# Replacements in a nanobody against a plant lipid-transfer protein

The target is non-specific lipid-transfer protein 2 from Brassica napus.

Target sequence: ALSCGTVSGYVAPCIGYLTQNGPLPRGCCTGVTNLNNMARTTPDRQQACRCLVGAANSFPTLNAARAAGLPKACGVNIPYKISKSTNCNSVR

Starting nanobody, numbered sequentially rather than by an antibody scheme: EVQLVESGGGLVQPGGSLRLSCAASGFTSGINSMAWYRQAPGKGRELVAGIFPADLIYYADSVKGRFTISRDNAKNTLYLQMNSLRPEDTAVYYCAAVSRSSTRPGGKAHWGQGTLVTVSS

Here is the predicted structure of the unmutated complex.
């Protein structure tokens, strides 16, 4: 089963980009791609979504535009926005 | 009442070391995450290092290998060991924490008053 520890590990290289001004690291997009490839079923995608929403809510600061645009910035088709308030139950 | 109190700042020469402490109190529902930010004059606050859920530890590229974040859960105290300090590390360092909430995802962010670190010859 997909754990939030695993999800957090994939996107950990993204934290600097998501919380500060700075470039998008290659390791960040590698992690986003790996996460997308691992979340093959609707339950997996919903779980990944919940883990990412939880992670977003753990930061005292978050660049909301960068978070929401991260899949596009990495060229990955993720069917939801990464935000503090995404409704993960609606993810298919 | 929630409080975060920083200490340990001061004046130090380049190459020197300082250890910052942040004592947390009043978090009755617990603490979700803790982090150190810094703000240089005329700049925005920058995330320096943090301890996040699932034991995820983050360091800004500018401090990797020089700074070490740690937490003493028994004392509810966050530390930042700063080695090999440079003039560009000069800033007010803020402790931040996100409380846990039973009624919403994540909690509220709380900030300390800051402690000044000056790295100068």
């Amino acid at each position: 089963a997909l754990s939030c520890g695993t999800v957090s590990g994939y996107v950990a290289p993204c934290i600097g980009y998501l919380t500060q001004n700075g470039p998008l690291p290659r390791g960040c997009c590698t992690g986003v791609t790996n996460l997308n490839n691992m979340a093959r079923t609707t339950p997996d995608r919903q779980q990944a979504c919940r883990c990412l929403v939880g992670a977003a809510n753990s930061f005292p600061t978050l660049n909301a535009a960068r978070a929401a645009g991260l899949p596009k910035a990495c060229g990955v088709n993720i069917p939801y926005k990464i935000s503090k308030s995404t409704n993960c139950n609606s993810v298919r | 009442e929630v409080q975060l109190v920083e200490s340990g700042g001061g004046l130090v020469q380049p190459g020197g070391s300082l250890r910052l402490s942040c004592a947390a109190s009043g978090f009755t529902s617990g603490i979700n995450s803790m982090a150190w930010y810094r703000q240089a004059p005329g700049k925005g606050r920058e995330l320096v290092a943090g301890i996040f859920p699932a034991d995820l530890i983050y360091y800004a590229d500018s401090v990797k290998g020089r700074f070490t974040i740690s937490r003493d859960n028994a004392k509810n105290t966050l530390y930042l060991q700063m080695n090999s300090l440079r003039p560009e590390d000069t800033a007010v360092y803020y402790c931040a924490a996100v409380s846990r909430s039973s009624t919403r995802p994540g909690g509220k962010a709380h900030w300390g008053q800051g402690t000044l670190v000056t790295v100068s010859s």

Every structure and every effect on binding described here is computed by a predictive model, not measured.

## The CDR loops and the target helices

The first mutant combines A54Y in CDR2 with G107Y in CDR3 and is predicted to strengthen binding. A54 only grazes target G5, whereas Y54 lies against C4 and G5. G107 has no stable partner, but Y107 reaches target N57, and binder N32 gains a hydrogen bond to target S58. Both rings plausibly cover surface that the small residues leave open, though their shares cannot be separated. This mutant becomes the current lead.

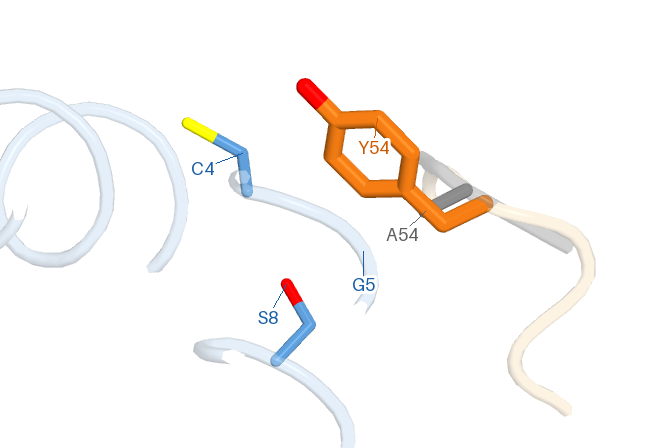
A54Y beside target C4, G5 and S8, with the old side chain gray, the new one orange and target residues blue. Throughout, dashed lines are the polar contacts of just the one model drawn; the discussion ignores those that don't recur across predictions.

F52W and L56W, both in CDR2, are together predicted to weaken binding. W52 keeps target S58 and F59, adding I15 and a hydrogen bond to the S58 backbone, while W56 keeps A12 and trades I15 for S8 and G9. Elsewhere, contacts with target T19 and P60 are lost, as is the hydrogen bond from framework Y37 to the target T61 backbone. The larger rings may make room for themselves by shifting the nanobody.

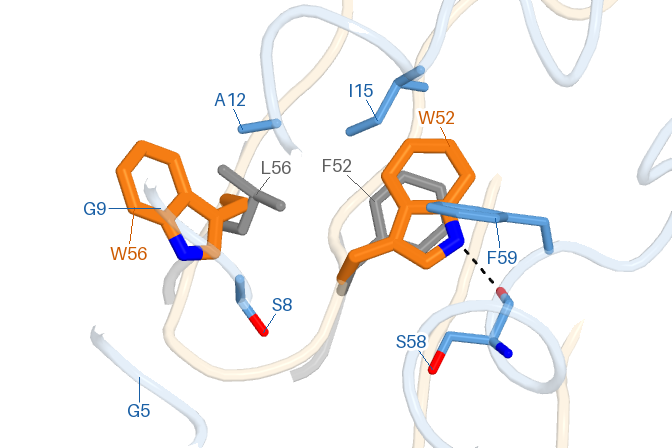
F52W and L56W among target S8, G9, A12, I15, S58 and F59.

Pairing Y54F with the CDR3 replacement V98Y is predicted to impair binding severely. F54 retains target C4 and G5. Where V98 touches only target P60, Y98 also meets N57 and S58 and hydrogen-bonds to K84. However, binder S33 stops packing against target S58, and Y37 loses its P60 contact and T61 backbone bond. New contacts at one position can come with losses at others.

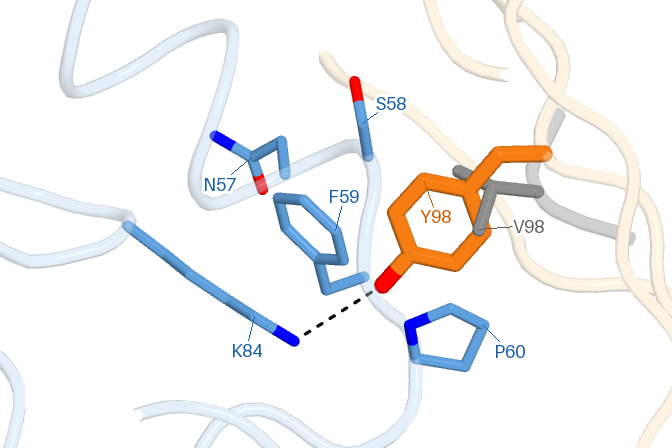
V98Y with target N57, S58, F59, P60 and K84.

## Around target S58 and F59

With N32V in CDR1 and T103L in CDR3, the next mutant is predicted to improve binding. V32 packs against target S58 in place of the asparagine's hydrogen bond, and binder V98 now reaches S58 too. An exposed hydrogen bond competes with water, so giving it up may cost little. Neither residue at 103 makes a lasting contact, which points to V32 without proving it responsible. Both replacements join the current lead.

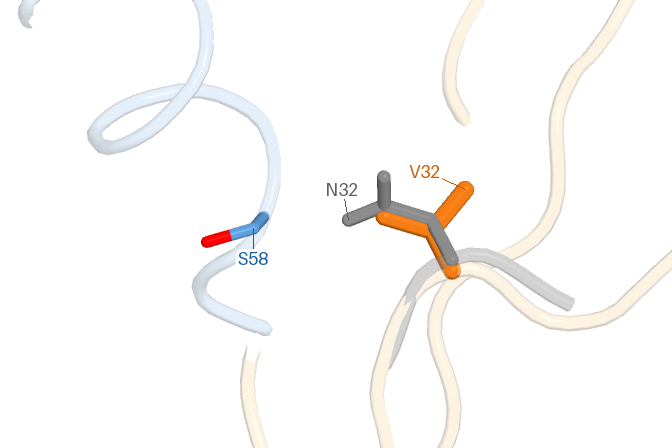
N32V next to target S58.

The CDR1 replacement S33D, made alongside Y54F, is predicted to weaken binding greatly. S33 hydrogen-bonds to the backbone of target S58; D33 still bonds to that residue, but no longer to its backbone. F54 keeps the tyrosine's partners, while binder V32 leaves S58 and Y37 loses its P60 contact and T61 backbone bond. Aspartate normally cannot donate a hydrogen bond as serine does, which may matter here.

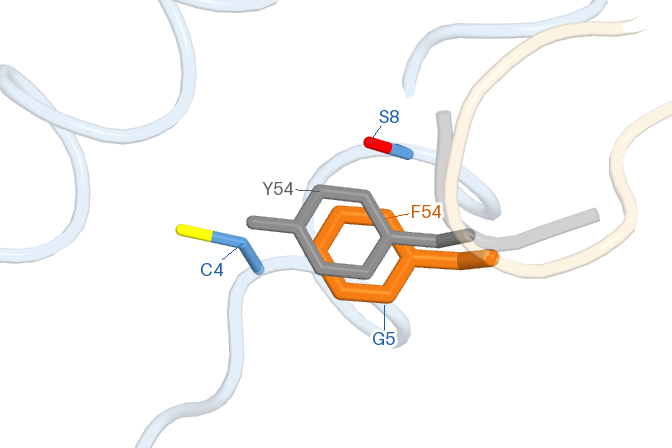
Y54F beside target C4, G5 and S8.

S33Y together with P105V in CDR3 is predicted to impair binding sharply. In the current lead, S33 sits against target S58 and P105 only brushes N57. The mutant cannot be placed reliably on the target, so there are no new contacts to read. Crowding by the tyrosine is one possible cause.

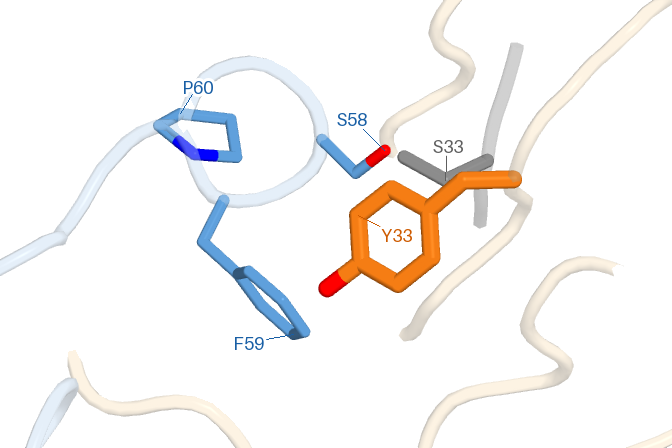
S33Y with target S58, F59 and P60.

Combining Y58L in CDR2 with P105G is predicted to weaken binding substantially. Binder Y58 covers target I15 and G16, whereas L58 contacts I15 and F59, and G105 gives up the proline's faint touch on N57. Framework L47 loses target T19, and Y37 loses its T61 backbone bond. Since P105 contacts so little, position 58 is the likelier cause, although glycine could also loosen CDR3.

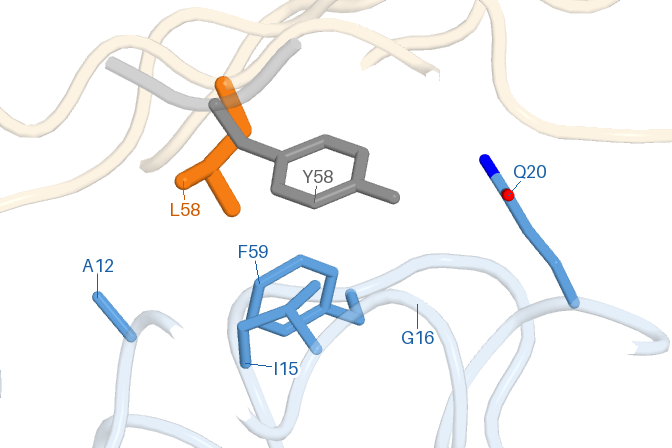
Y58L among target A12, I15, G16, Q20 and F59.

When Y58L is paired with F52A, the mutant is predicted to impair binding heavily. L58 again leaves target G16, and A52 keeps F59 but cannot reach target S58. Binder V32 and L47 lose packing contacts, and the Y37 bond to the T61 backbone disappears. Removing both rings probably leaves this face of CDR2 poorly filled.

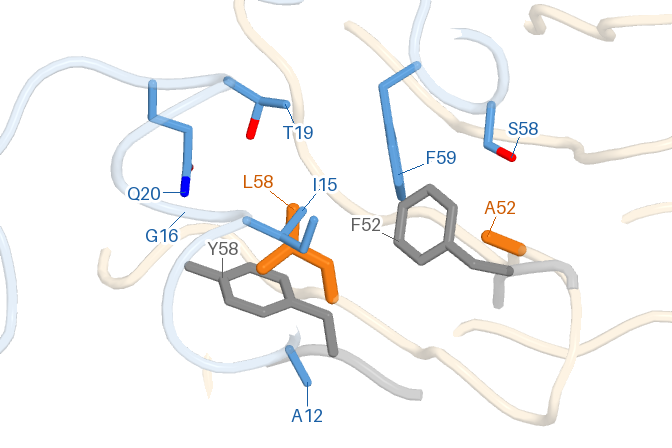
Y58L and F52A with target I15, G16, T19, Q20, S58 and F59.

The mutant carrying Y54T and V98W is predicted to weaken binding drastically. Y54 normally rests on target C4 and G5, and V98 on S58 and P60, but no dependable arrangement emerges after the replacements. As V98Y also appears in a much poorer mutant, there may be little room for a ring at 98. Both mutants alter position 54 as well, so this remains an inference.

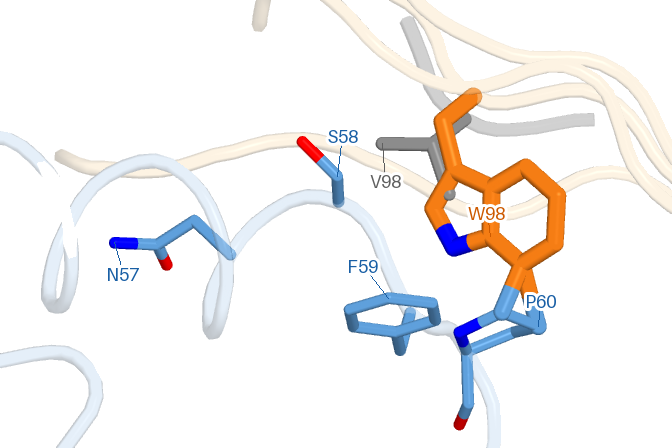
V98W with target N57, S58, F59 and P60.

On its own, A109S in CDR3 is predicted to leave binding essentially unchanged. Alanine packs against target P60, while serine only skims F59 and P60. The position seems to tolerate either small side chain, and the current lead keeps alanine.

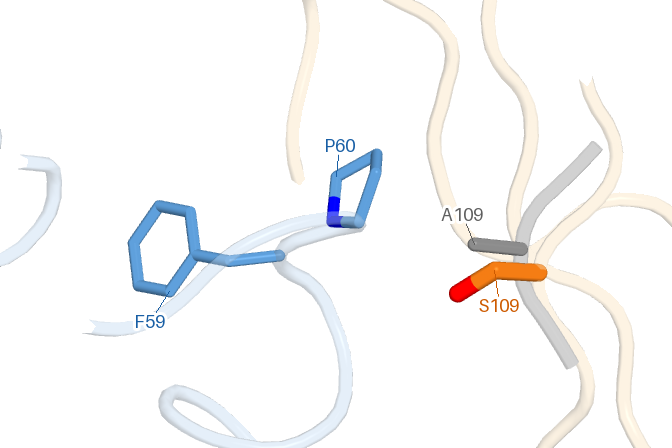
A109S next to target F59 and P60.

The single replacement F52I is predicted to impair binding greatly. I52 touches target S58 and F59, just as phenylalanine does, and binder L47 gains F59. Yet binder V32 and P53 both lose S58, and Y37 loses its T61 backbone bond. Taken with the alanine and tryptophan mutants, this suggests that hydrophobicity is not enough: the size and flatness of the phenyl ring may let its neighbours settle.

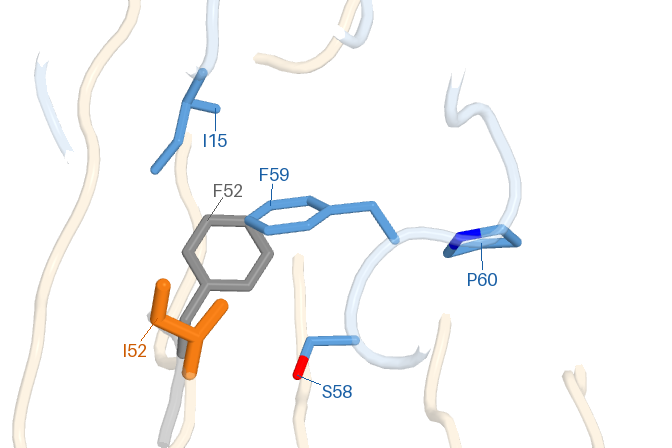
F52I among target I15, S58, F59 and P60.

V32S with Y107L is predicted to weaken binding. Valine's packing against target S58 fades to a glancing touch, and binder F52 also loses that residue. L107 still meets target N57, as the tyrosine does. Thinner coverage of S58 is a reasonable explanation, but either replacement could contribute.

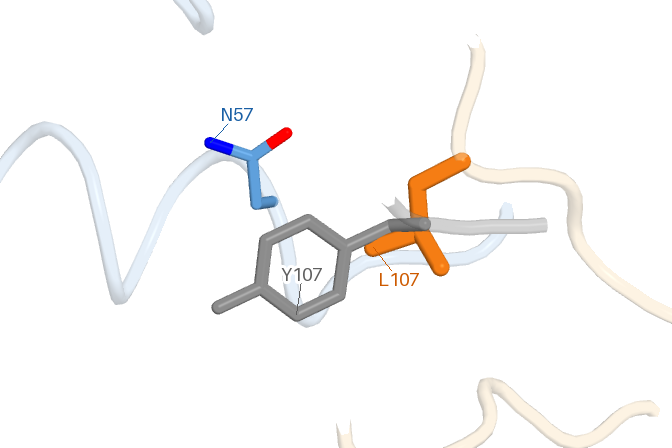
Y107L beside target N57.

## CDR2 and its neighbours

Made alone, Y58L is predicted to impair binding severely. Leucine keeps target I15 but exchanges G16 for F59, and binder L47 loses T19. This replacement is therefore enough for a large penalty without P105G or F52A. Glycine leaves a flat stretch of helix backbone exposed, and an aromatic ring probably covers it better than a branched side chain.

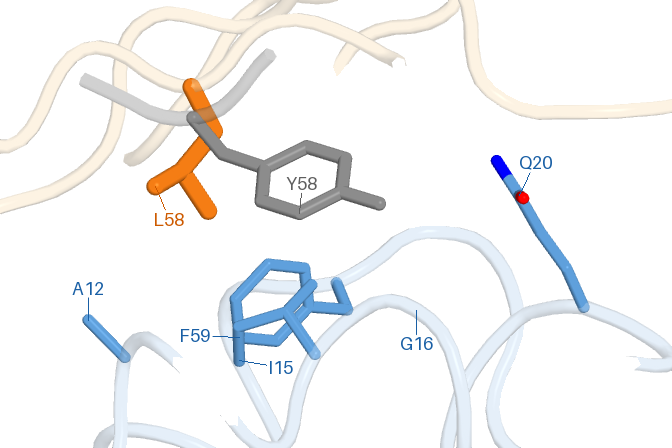
Y58L with target A12, I15, G16, Q20 and F59.

P53Y, in CDR2, is predicted to weaken binding. Proline contacts target S58, whereas tyrosine reaches target C4, C51, G54 and A55 instead. Binder F52 gains I15 but loses S58, and L47 loses T19. The new patch apparently does not repay the contacts surrendered, and proline's rigidity may also help shape the loop.

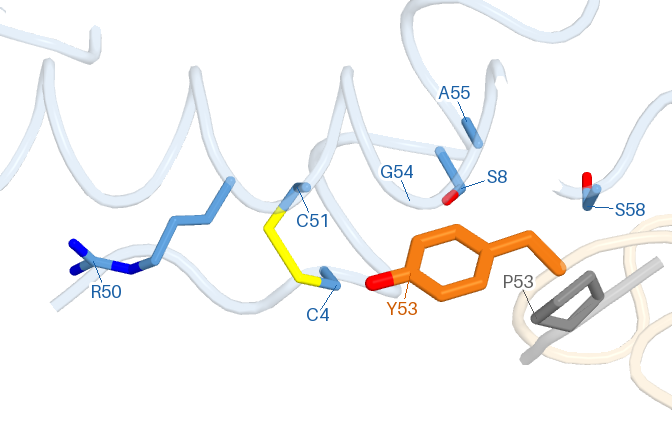
P53Y among target C4, C51, G54, A55 and S58.

Together, Y58I and Y107H are predicted to impair binding sharply. I58 holds target I15 but swaps G16 for A12. H107 keeps N57, adds a hydrogen bond to its backbone and touches K84, while binder L103 and P105 reach target N57 and S85. Against these gains, V32 and S33 stop packing against target S58, and L47 loses T19. Given the Y58L result, losing the ring over G16 may outweigh the extra CDR3 contacts.

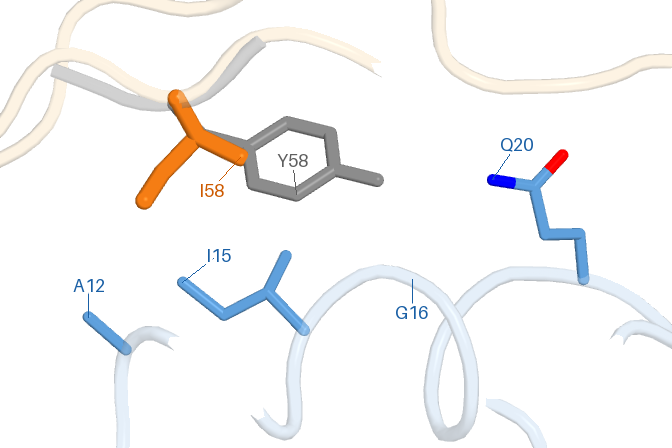
Y58I beside target A12, I15, G16 and Q20.

A mutant with S33P and Y54F is predicted to weaken binding greatly. P33 still touches target S58 but has no donor for the backbone hydrogen bond, and F54 retains C4 and G5. Binder V32 loses S58, A96 loses P60, and Y37 loses its T61 backbone bond. The contacts implicate position 33, though Y54F is never tested alone and cannot be assumed harmless.

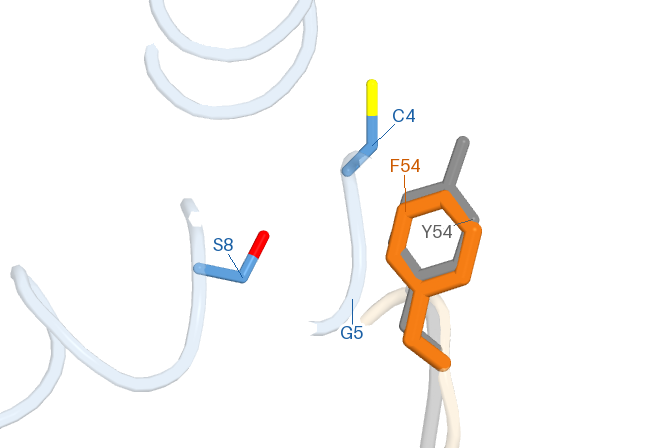
Y54F with target C4, G5 and S8.

The replacement L56V is predicted to strengthen binding. Leucine contacts target A12 and I15, while the shorter valine rests against S8. Binder F52 picks up I15 without giving up target S58, although V98 loses its own S58 contact. A smaller residue may let CDR2 sit more snugly on the helix, consistent with the poorer mutant containing L56W. V56 is carried into the current lead.

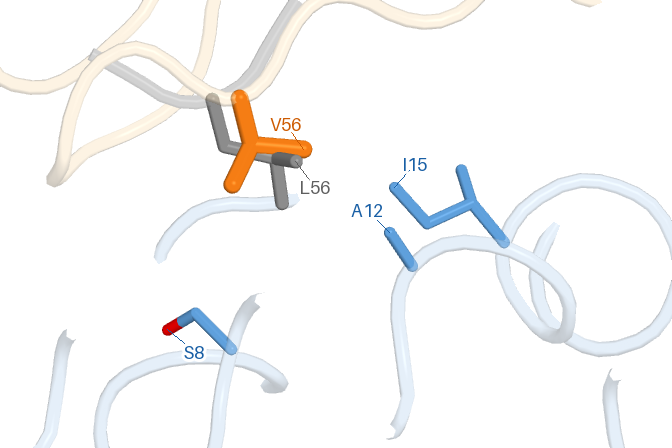
L56V next to target S8, A12 and I15.

A35M in CDR1, combined with P53Q, is predicted to impair binding substantially. Methionine turns alanine's marginal contact with target P60 into full packing, but binder A96 and V98 lose P60, with V98 moving to S58, and Y37 loses its T61 backbone bond. Q53 only grazes target G54 and S58, where proline packs against S58. Methionine may displace the residues already surrounding P60, though the proline's removal could matter as much.

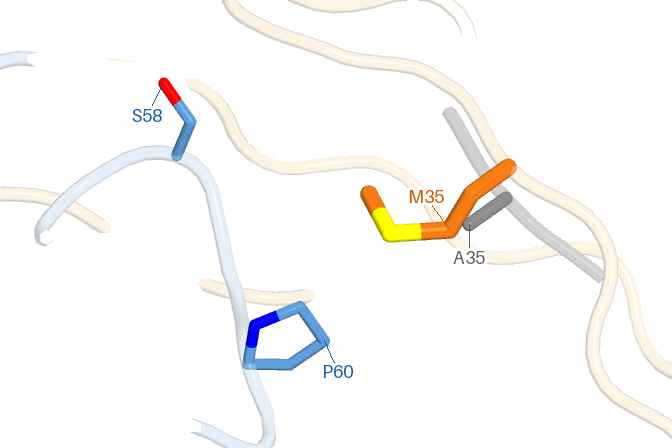
A35M beside target S58 and P60.

Introducing Y54I and Y58H is predicted to weaken binding severely. In the current lead, Y54 spans target C4, G5 and S8, and Y58 covers I15 and G16 while hydrogen-bonding to Q20. I54 keeps only C4, H58 keeps only I15, and binder V56 loses S8. Both target glycines lose their partners, which supports the idea that broad tyrosine rings suit these shallow surfaces.

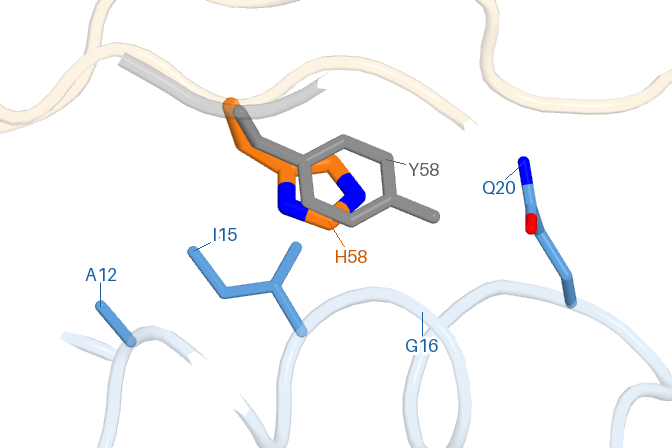
Y58H with target A12, I15, G16 and Q20.

## The interface as a whole

The best design carries N32V, A54Y, L56V, T103L and G107Y, which together are predicted to improve binding greatly over the starting nanobody. Its interface is modelled with confidence.

Final sequence: EVQLVESGGGLVQPGGSLRLSCAASGFTSGIVSMAWYRQAPGKGRELVAGIFPYDVIYYADSVKGRFTISRDNAKNTLYLQMNSLRPEDTAVYYCAAVSRSSLRPGYKAHWGQGTLVTVSS

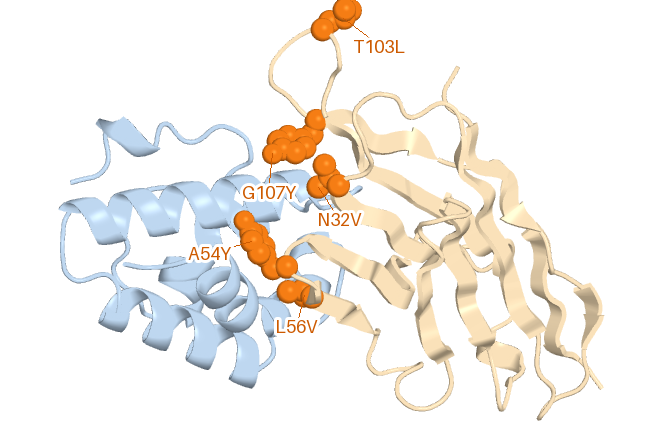
The final complex, with the target pale blue, the binder pale orange and side chains that differ from the start as orange spheres.

Along the target helices, the predictions favor aromatic rings in CDR2: Y54 over target C4, G5 and S8, Y58 over I15 and G16, and F52 bridging I15, S58 and F59. Single replacements give the clearest support for F52, Y58 and a compact valine at 56. Around target S58, they favor close-fitting binder residues, namely V32, P53 and S33 with its bond to the target backbone. Nearby, Y107 covers target N57, although its contribution is never isolated.

The target's P60 and T61 loop is held by binder Y37 and W111, with small residues at 96, 98 and 109, while framework L47 meets target T19 and Q20. The predictions disfavor exchanging the rings at binder positions 52 and 58 or replacing P53. Paired replacements also argue against changing S33 or adding bulk at 35 and 98. Above all, they favor added contacts that preserve the existing ones, especially the packing around target S58 and the Y37 bond to the T61 backbone, which many of the poorer mutants lose.